# Side-chain choices in a nanobody against FliW

The target was FliW, a bacterial flagellar assembly factor. Its site consisted mostly of loops, with contributions from helices and strands, and mixed aromatic and aliphatic side chains with polar and charged ones.

Target sequence: MKINTLQFGKLEYDENQIVKFPEGILGFEELKEYLLIKTDNELFYWLTSVDNPNVAFPLIGIRLIDSEFLEKPDSEAFGIVKLDKDPLNITVNLKAPVYINQEIKEGFQTVLDEDKYPVSYQLFKED

Starting nanobody (VHH) sequence: QVQLVESGGGVVQPGRSLRLSCAASGFRIRLFNMGWYRQAPGKQRELVARITPTGSTTNYADSVKGRFTISRDNSKNTMYLQMNSLKPEDTAVYYCAADLLLDRDDEETYWGQGTQVTVSS

Backbone model:
């Protein structure tokens, strides 16, 4: 199978690499099938829609930001990154994590009830 | 503001060593790929060395392998280039760069202002 991604051009993939989101991603609920593509950075990923490859979310594992972040069983928690040309404006949504179970190839997004997790965490701000 | 500032350049004799530093201010480098580039007069800027956020992977231009070593100390928000056995052809302005390398056309590269290295008798 082939996909034409914005970030990497044409990629080949097997159907067993598809991560299913039965309830989709907030704002893109109709899109149910994604590829999780690791970047050359080694710490960031792209979650790219199979049905609409122009829809892709940069992800970072939330435990890189908060090592005590509670994850779901067998699922890693990711924050969606909002990119910007100024590193101080690059943010991560910690309020609405994306959980991915790579063993069963399923994922979901939820909104946390806790006040300590902001929608726009500044990823590169100096202490 | 967001800055990368190179230091440690200078004029040295062939065979000597220099250590370049790149200090970041206004942001943390811990999740960036970091790199050193150089530009000699009349030439295009070229990659010298690159290092991943954790330091797990490094890459070098063929012309500097075995002589130069890139490193980083994320706790000091600083990257380094140890330059040994310097040759006249290493003469250039050396630039620090930070980027995330999230795609093949990465447009999020941040550059320092450069430091001059001159190797001559």
């Amino acid at each position: 199978m082939k996909i034409n991604t914005l970030q990497f051009g044409k990629l080949e993939y097997d159907e067993n690499q598809i991560v299913k989101f039965p309830e989709g991603i907030l704002g893109f609920e109709e899109l149910k099938e994604y590829l999780l593509i690791k970047t050359d950075n080694e710490l960031f990923y792209w979650l790219t829609s199979v049905d609409n490859p122009n829809v892709a979310f940069p992800l970072i594992g939330i435990r890189l930001i908060d090592s005590e972040f509670l994850e779901k069983p067998d699922s890693e928690a990711f924050g969606i990154v909002k990119l910007d040309k100024d590193p101080l404006n690059i943010t991560v949504n910690l309020k609405a994590p994306v959980y991915i179970n790579q063993e069963i190839k399923e994922g979901f997004q939820t909104v946390l009830d806790e006040d300590k997790y902001p929608v726009s965490y500044q990823l590169f701000k100096e202490d | 503001q967001v800055q990368l500032v190179e230091s440690g350049g200078g004029v040295v004799q062939p065979g000597r060593s220099l250590r370049l530093s790149c200090a970041a201010s206004g942001f943390r480098i811990r999740l960036f790929n970091m790199g050193w580039y150089r530009q000699a007069p009349g030439k295009q800027r070229e990659l010298v060395a690159r290092i991943t956020p954790t330091g797990s992977t490094t890459n070098y231009a063929d012309s500097v392998k075995g002589r130069f070593t890139i490193s980083r100390d994320n706790s000091k928000n600083t990257m380094y280039l140890q330059m040994n056995s310097l040759k006249p052809e290493d003469t250039a302005v050396y630039y620090c760069a930070a980027d995330l390398l999230l795609d093949r056309d990465d447009e999020e590269t941040y550059w320092g202002q450069g430091t001059q290295v001159t190797v001559s008798s």

All structures and binding outcomes described here were computed, not measured. Residues are numbered sequentially along each chain rather than by an antibody scheme.

In the starting model, the binder's CDR1 loop lay against target Phe44, Ile60, Pro87, Leu123 and Phe124. CDR2 met target Asn41 to Leu43, while CDR3 reached target Trp46, Leu83 and Lys85. Each mutant was made from the running best, initially this design, and compared with it.

## 1. T52H/E108M/Y110Q

T52H/E108M/Y110Q ranked far lower than the start. In CDR2, Thr52 had rested against target Glu42. In CDR3, Glu108 had only grazed target Asp84, whereas Tyr110 had lain against target Lys85 and Pro87 and hydrogen-bonded to the Lys85 backbone. Losing the tyrosine ring or crowding Glu42 with histidine may have hurt, but the mutant could not be placed reliably on the target, and the mutations were not separated.

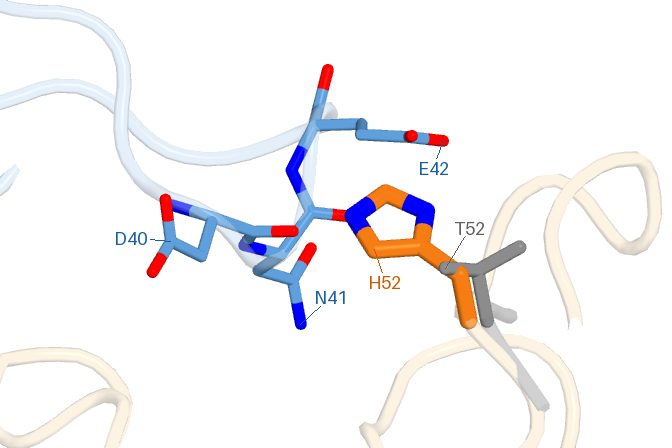
T52H laid onto the earlier pose near target Asp40, Asn41 and Glu42, with the old side chain gray, the new one orange and target residues blue. The close-ups each come from a single predicted structure, whose polar contacts are dashed; the text follows the consensus of the predictions, so the two can differ.

## 2. P53L

On its own, P53L gave a far poorer predicted binder. The CDR2 proline had nestled against target Asn41 and Leu43, and no dependable model of the complex emerged without it. Leucine is also nonpolar, so proline's compact shape or its restraint of the backbone probably mattered.

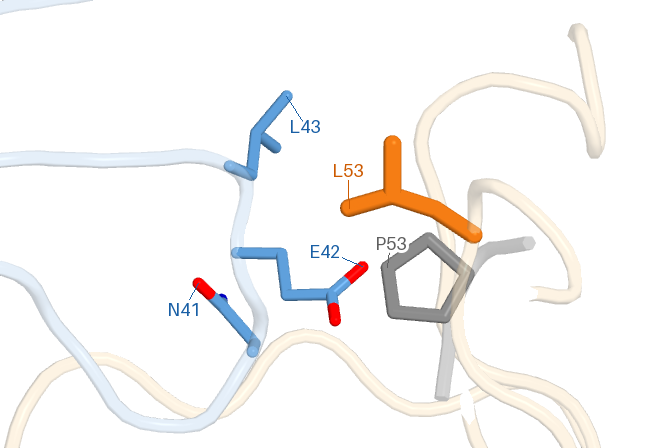
P53L beside target Asn41, Glu42 and Leu43.

## 3. N33Y/L102T/E108L

The N33Y/L102T/E108L mutant ranked lower, and its position on the target was uncertain. Binder Asn33, in CDR1, and Glu108 had made only marginal contact. Leu102 in CDR3, however, had sat among target Phe44, Trp46 and Leu83, with a backbone hydrogen bond to Trp46. A smaller, more polar threonine would plausibly cover that hydrophobic patch less well, although the other mutations may have contributed.

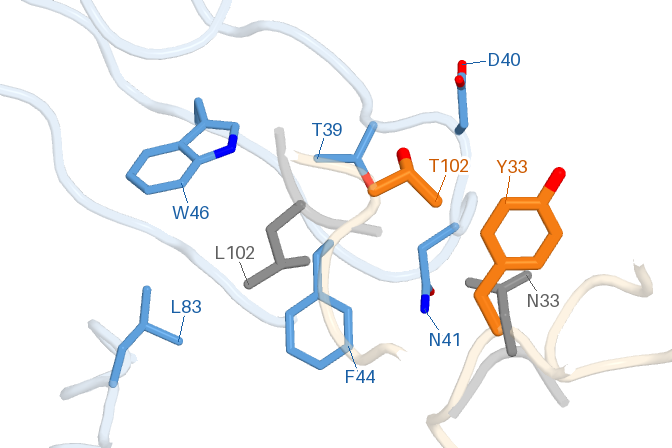
L102T and N33Y with target Asp40, Asn41, Phe44, Trp46 and Leu83.

## 4. P53Y/Y110V

Combining P53Y and Y110V produced a far poorer predicted binder with no reliable placement. A bulky ring replaced the proline beside target Asn41 and Leu43, and a short valine replaced the tyrosine beside target Lys85 and Pro87. The result was consistent with a need for proline at binder position 53, but left the cost of Y110V unknown.

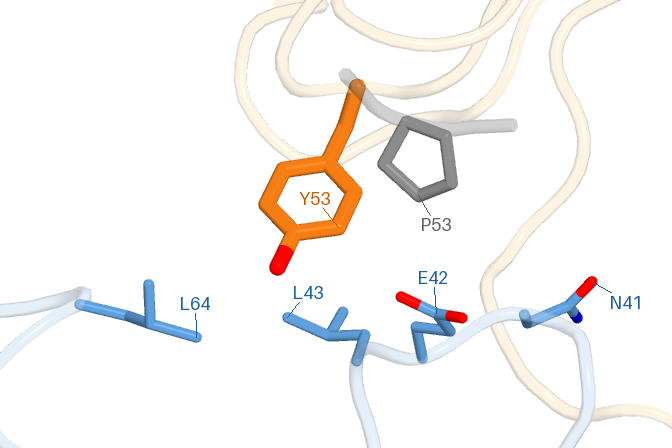
P53Y near target Asn41, Glu42, Leu43 and Leu64.

## 5. F32I

F32I ranked higher and replaced the start as the running best. Phe32 in CDR1 had touched target Pro87 and Phe124, and isoleucine kept only the latter contact. Nearby, binder Asn33 gained a hydrogen bond to target Asp40 and contact with Asn41. Binder Leu100 met target Pro87 but lost Phe44 and its backbone hydrogen bond to Asn41, while binder Tyr110 lost its hydrogen bond to target Lys85. The smaller side chain may have let the loops settle more comfortably, though these mixed changes offered no single explanation.

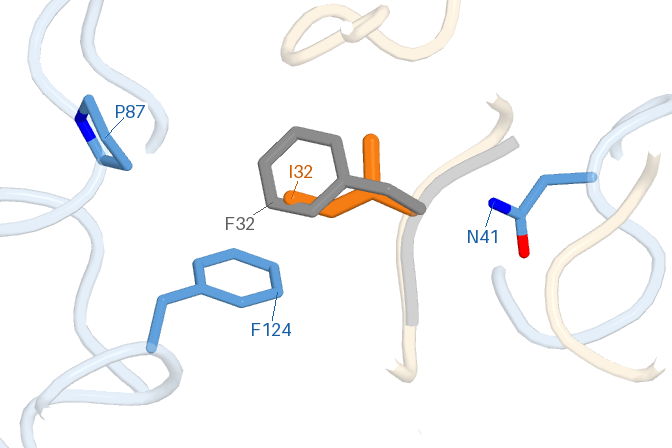
F32I with target Asn41, Pro87 and Phe124.

## 6. L31F/I32F/L101G

L31F/I32F/L101G was a far better predicted binder and became the running best. In CDR1, Leu31 had contacted target Phe44, Leu123 and Phe124. Phenylalanine kept these partners and the backbone hydrogen bond to Asn41 while extending to target Leu43, Ile60 and Leu64. The restored binder Phe32 regained target Pro87. In CDR3, Leu101 had lacked a steady partner, and glycine just brushed target Thr39.

Elsewhere, binder Arg30 gained a hydrogen bond to the target Leu64 backbone, and binder Leu100 recovered its bond to Asn41. Better filling of the hydrophobic pocket by Phe31 was the likeliest explanation, but no mutation was isolated.

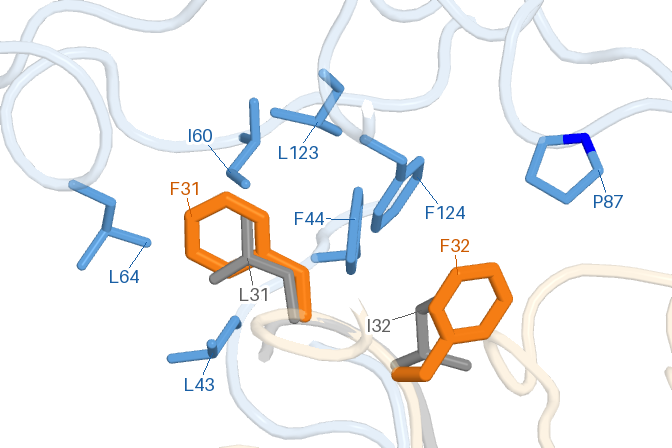
L31F and I32F among target Leu43, Phe44, Ile60, Leu64, Pro87, Leu123 and Phe124.

## 7. F32L/D103G

With F32L/D103G the design ranked higher, and both mutations were carried forward. Like isoleucine before it, binder Leu32 held target Phe124 and released Pro87, again suggesting that an aliphatic side chain suited this position. In CDR3, Asp103 had made no lasting contact in the running best, and glycine only skimmed target Gln7. Added flexibility or removal of the charge could also have helped.

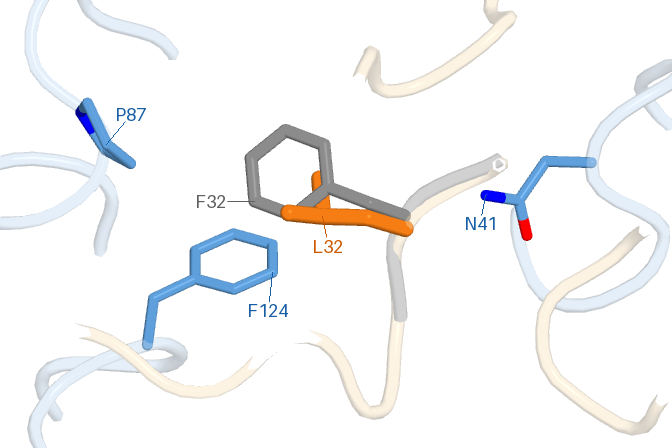
F32L beside target Asn41, Pro87 and Phe124.

## 8. G101A/E108P

G101A/E108P was a poorer predicted binder than the running best. Binder Gly101 had lightly touched target Thr39, Asp40 and Asn41, whereas alanine made faint contact with Trp46 and Leu83. Proline at binder position 108 preserved the contact with target Lys85. Both mutations restrict the backbone, so either might have altered the shape of CDR3.

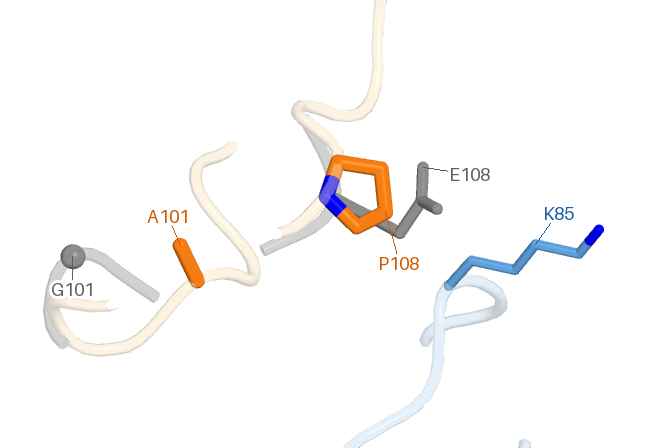
G101A and E108P with target Lys85, the old binder laid onto the new pose.

## 9. G26A/G101H

The G26A/G101H mutant ranked about the same and was not retained. In CDR1, alanine lost the backbone hydrogen bond that Gly26 had made to target Glu126. Binder His101 leaned against target Asp40 and formed a hydrogen bond between its backbone and that of Asn41. A loss and a gain may have cancelled, or both may have been minor.

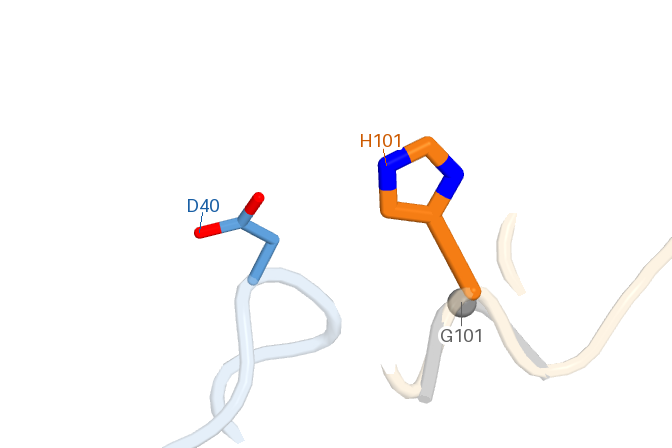
G101H next to target Asp40.

## 10. F31L/G101Y/L102T

F31L/G101Y/L102T ranked far lower. Binder Leu31 no longer reached target Leu43, Phe44 or Leu64. Binder Thr102 kept target Phe44 and Trp46, including the backbone hydrogen bond, but lost Thr39 and Leu83. The new Tyr101 lay against target Asp40. Thinner coverage of both hydrophobic patches probably explained the decline, although the share of each mutation was unresolved.

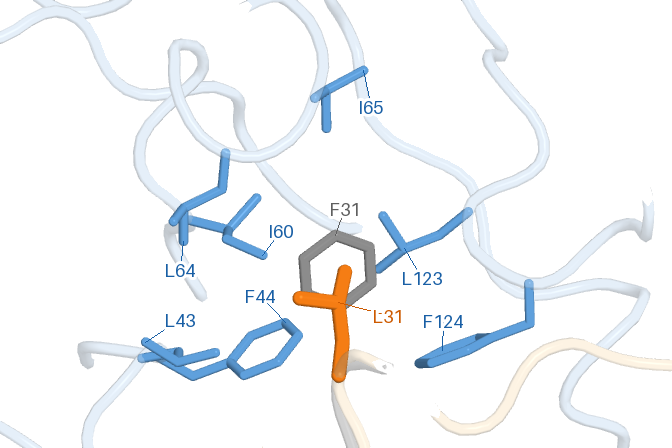
F31L among target Leu43, Phe44, Ile60, Leu64, Ile65, Leu123 and Phe124.

## 11. T57D/E108D

A poorer predicted binder resulted from T57D/E108D. Thr57 in CDR2 had hydrogen-bonded to target Glu42. Aspartate, which lacks the hydroxyl donor and shares glutamate's negative charge, made no stable contact. At binder position 108, the shorter acid scarcely reached target Lys85, against which glutamate had rested. Either loss could have accounted for the result.

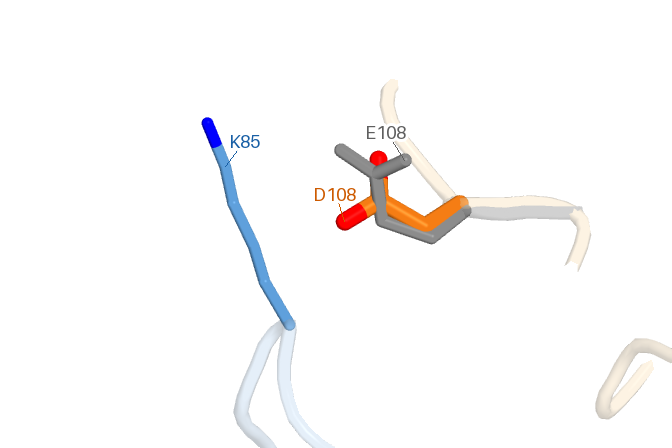
E108D beside target Lys85.

## 12. F27M

F27M left the ranking essentially unchanged, and the running best stood. Phe27 in CDR1 had made only glancing contact with target Leu88, Phe124 and Glu126. Methionine settled against target Pro87, while binder Phe31 lost touch with Leu64. The ring at position 27 therefore seemed dispensable to the modelled interface.

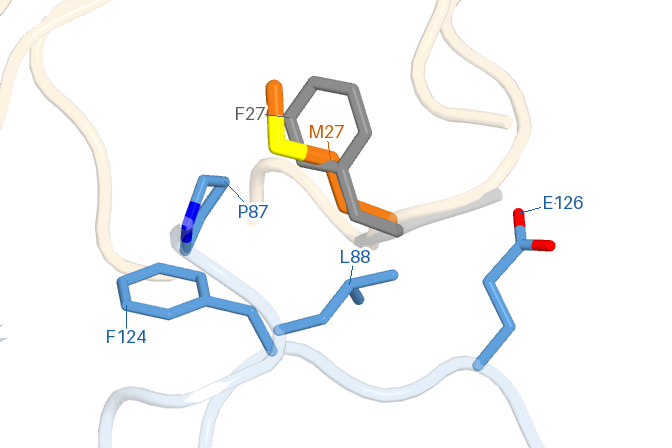
F27M with target Pro87, Leu88, Phe124 and Glu126.

## 13. G101A

Made alone, G101A ranked lower. As in mutant 8, the residue's light contacts moved from target Thr39, Asp40 and Asn41 to Trp46 and Leu83. Neighbouring binder Leu100 exchanged target Phe44 and its backbone hydrogen bond to Asn41 for contacts with Pro87 and Ile90, and binder Arg30 lost its bond to target Leu64.

Alanine was thus unfavorable even without E108P. Simple crowding was an unlikely cause, because the larger histidine had been tolerated in mutant 9. Glycine and histidine may instead both have kept CDR3 near target Asp40 and Asn41.

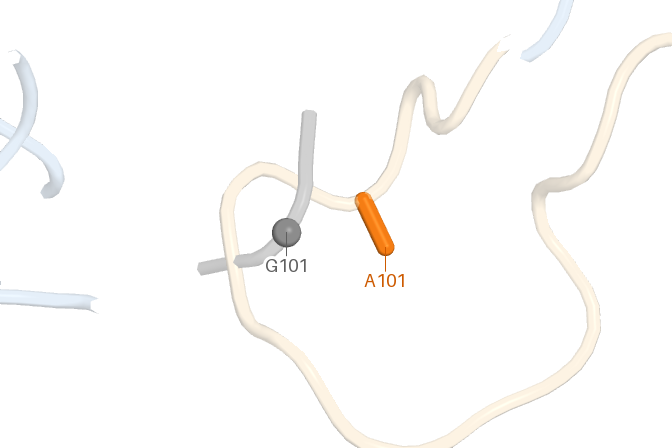
G101A with the old binder laid onto the new pose and no target residue close enough to be drawn.

## 14. L32M/G103E

L32M/G103E was a comparable predicted binder and was not carried forward. Methionine maintained binder Leu32's contact with target Phe124, in keeping with a tolerance for nonaromatic hydrophobic residues there. Binder Glu103 hydrogen-bonded to the backbone of target Asp40 but brought like charges together, which may have offset any benefit.

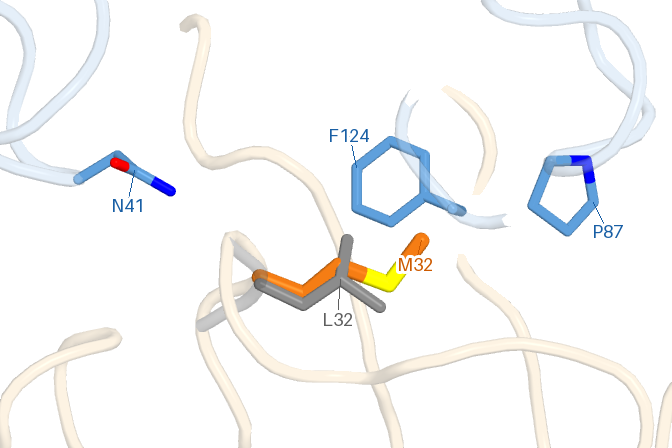
L32M near target Asn41, Pro87 and Phe124.

## 15. F31L/L100F

The F31L/L100F mutant ranked far lower. Binder Leu31 gave up target Leu43 and Leu64. In CDR3, Phe100 kept leucine's contacts with target Asn41, Phe44 and Phe124 and added Ile90, while binder Arg28 no longer rested against Phe124. Both mutants that removed Phe31 had fallen sharply, which pointed to its importance, although a penalty from L100F could not be excluded.

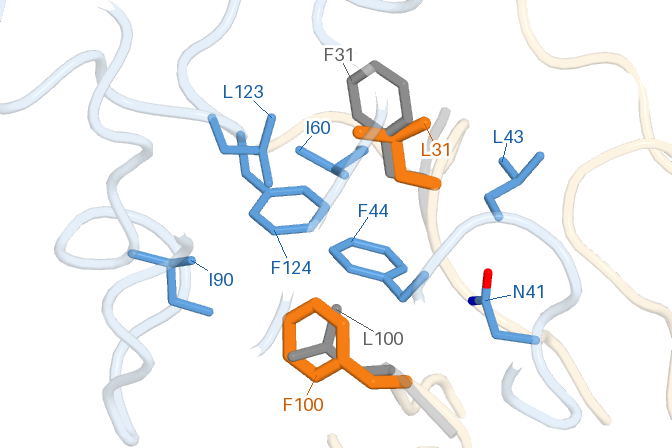
F31L and L100F with target Asn41, Leu43, Phe44, Ile60, Ile90, Leu123 and Phe124.

## The overall best and what FliW wants from a binder

Mutant 7 was the overall best and a far better predicted binder than the start, from which it differed by L31F/F32L/L101G/D103G.

Final sequence: QVQLVESGGGVVQPGRSLRLSCAASGFRIRFLNMGWYRQAPGKQRELVARITPTGSTTNYADSVKGRFTISRDNSKNTMYLQMNSLKPEDTAVYYCAADLGLGRDDEETYWGQGTQVTVSS

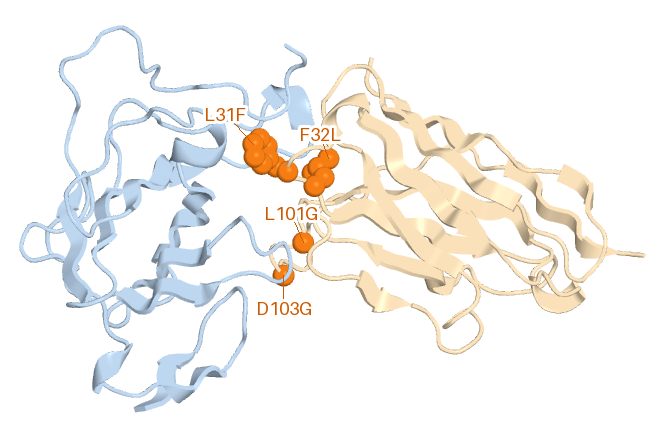
The whole final complex, with the target pale blue, the binder pale orange and the side chains that differ from the start as orange spheres.

The predictions favored thorough coverage of the target's hydrophobic patches. The higher-ranking designs placed an aromatic Phe31 among target Leu43, Phe44, Ile60, Leu64, Leu123 and Phe124, and Leu102 against target Phe44, Trp46 and Leu83. Binder Leu100 spanned target Phe44 and Phe124, and a nonaromatic hydrophobic residue suited binder position 32.

Around this core, the favored design kept a compact Pro53, hydroxyl side chains at 52, 56 and 57 for target Glu42, and Glu108 and Tyr110 beside target Lys85 and Pro87. The backbones of binder residues 31 and 100 hydrogen-bonded to target Asn41, and glycine suited binder position 101, where histidine also appeared acceptable.

The predictions argued most directly against leucine at binder position 53 and alanine at 101. On the weaker evidence of combined mutations, they also disfavored shrinking Phe31 or Leu102, replacing Tyr110, and presenting an acid to target Glu42.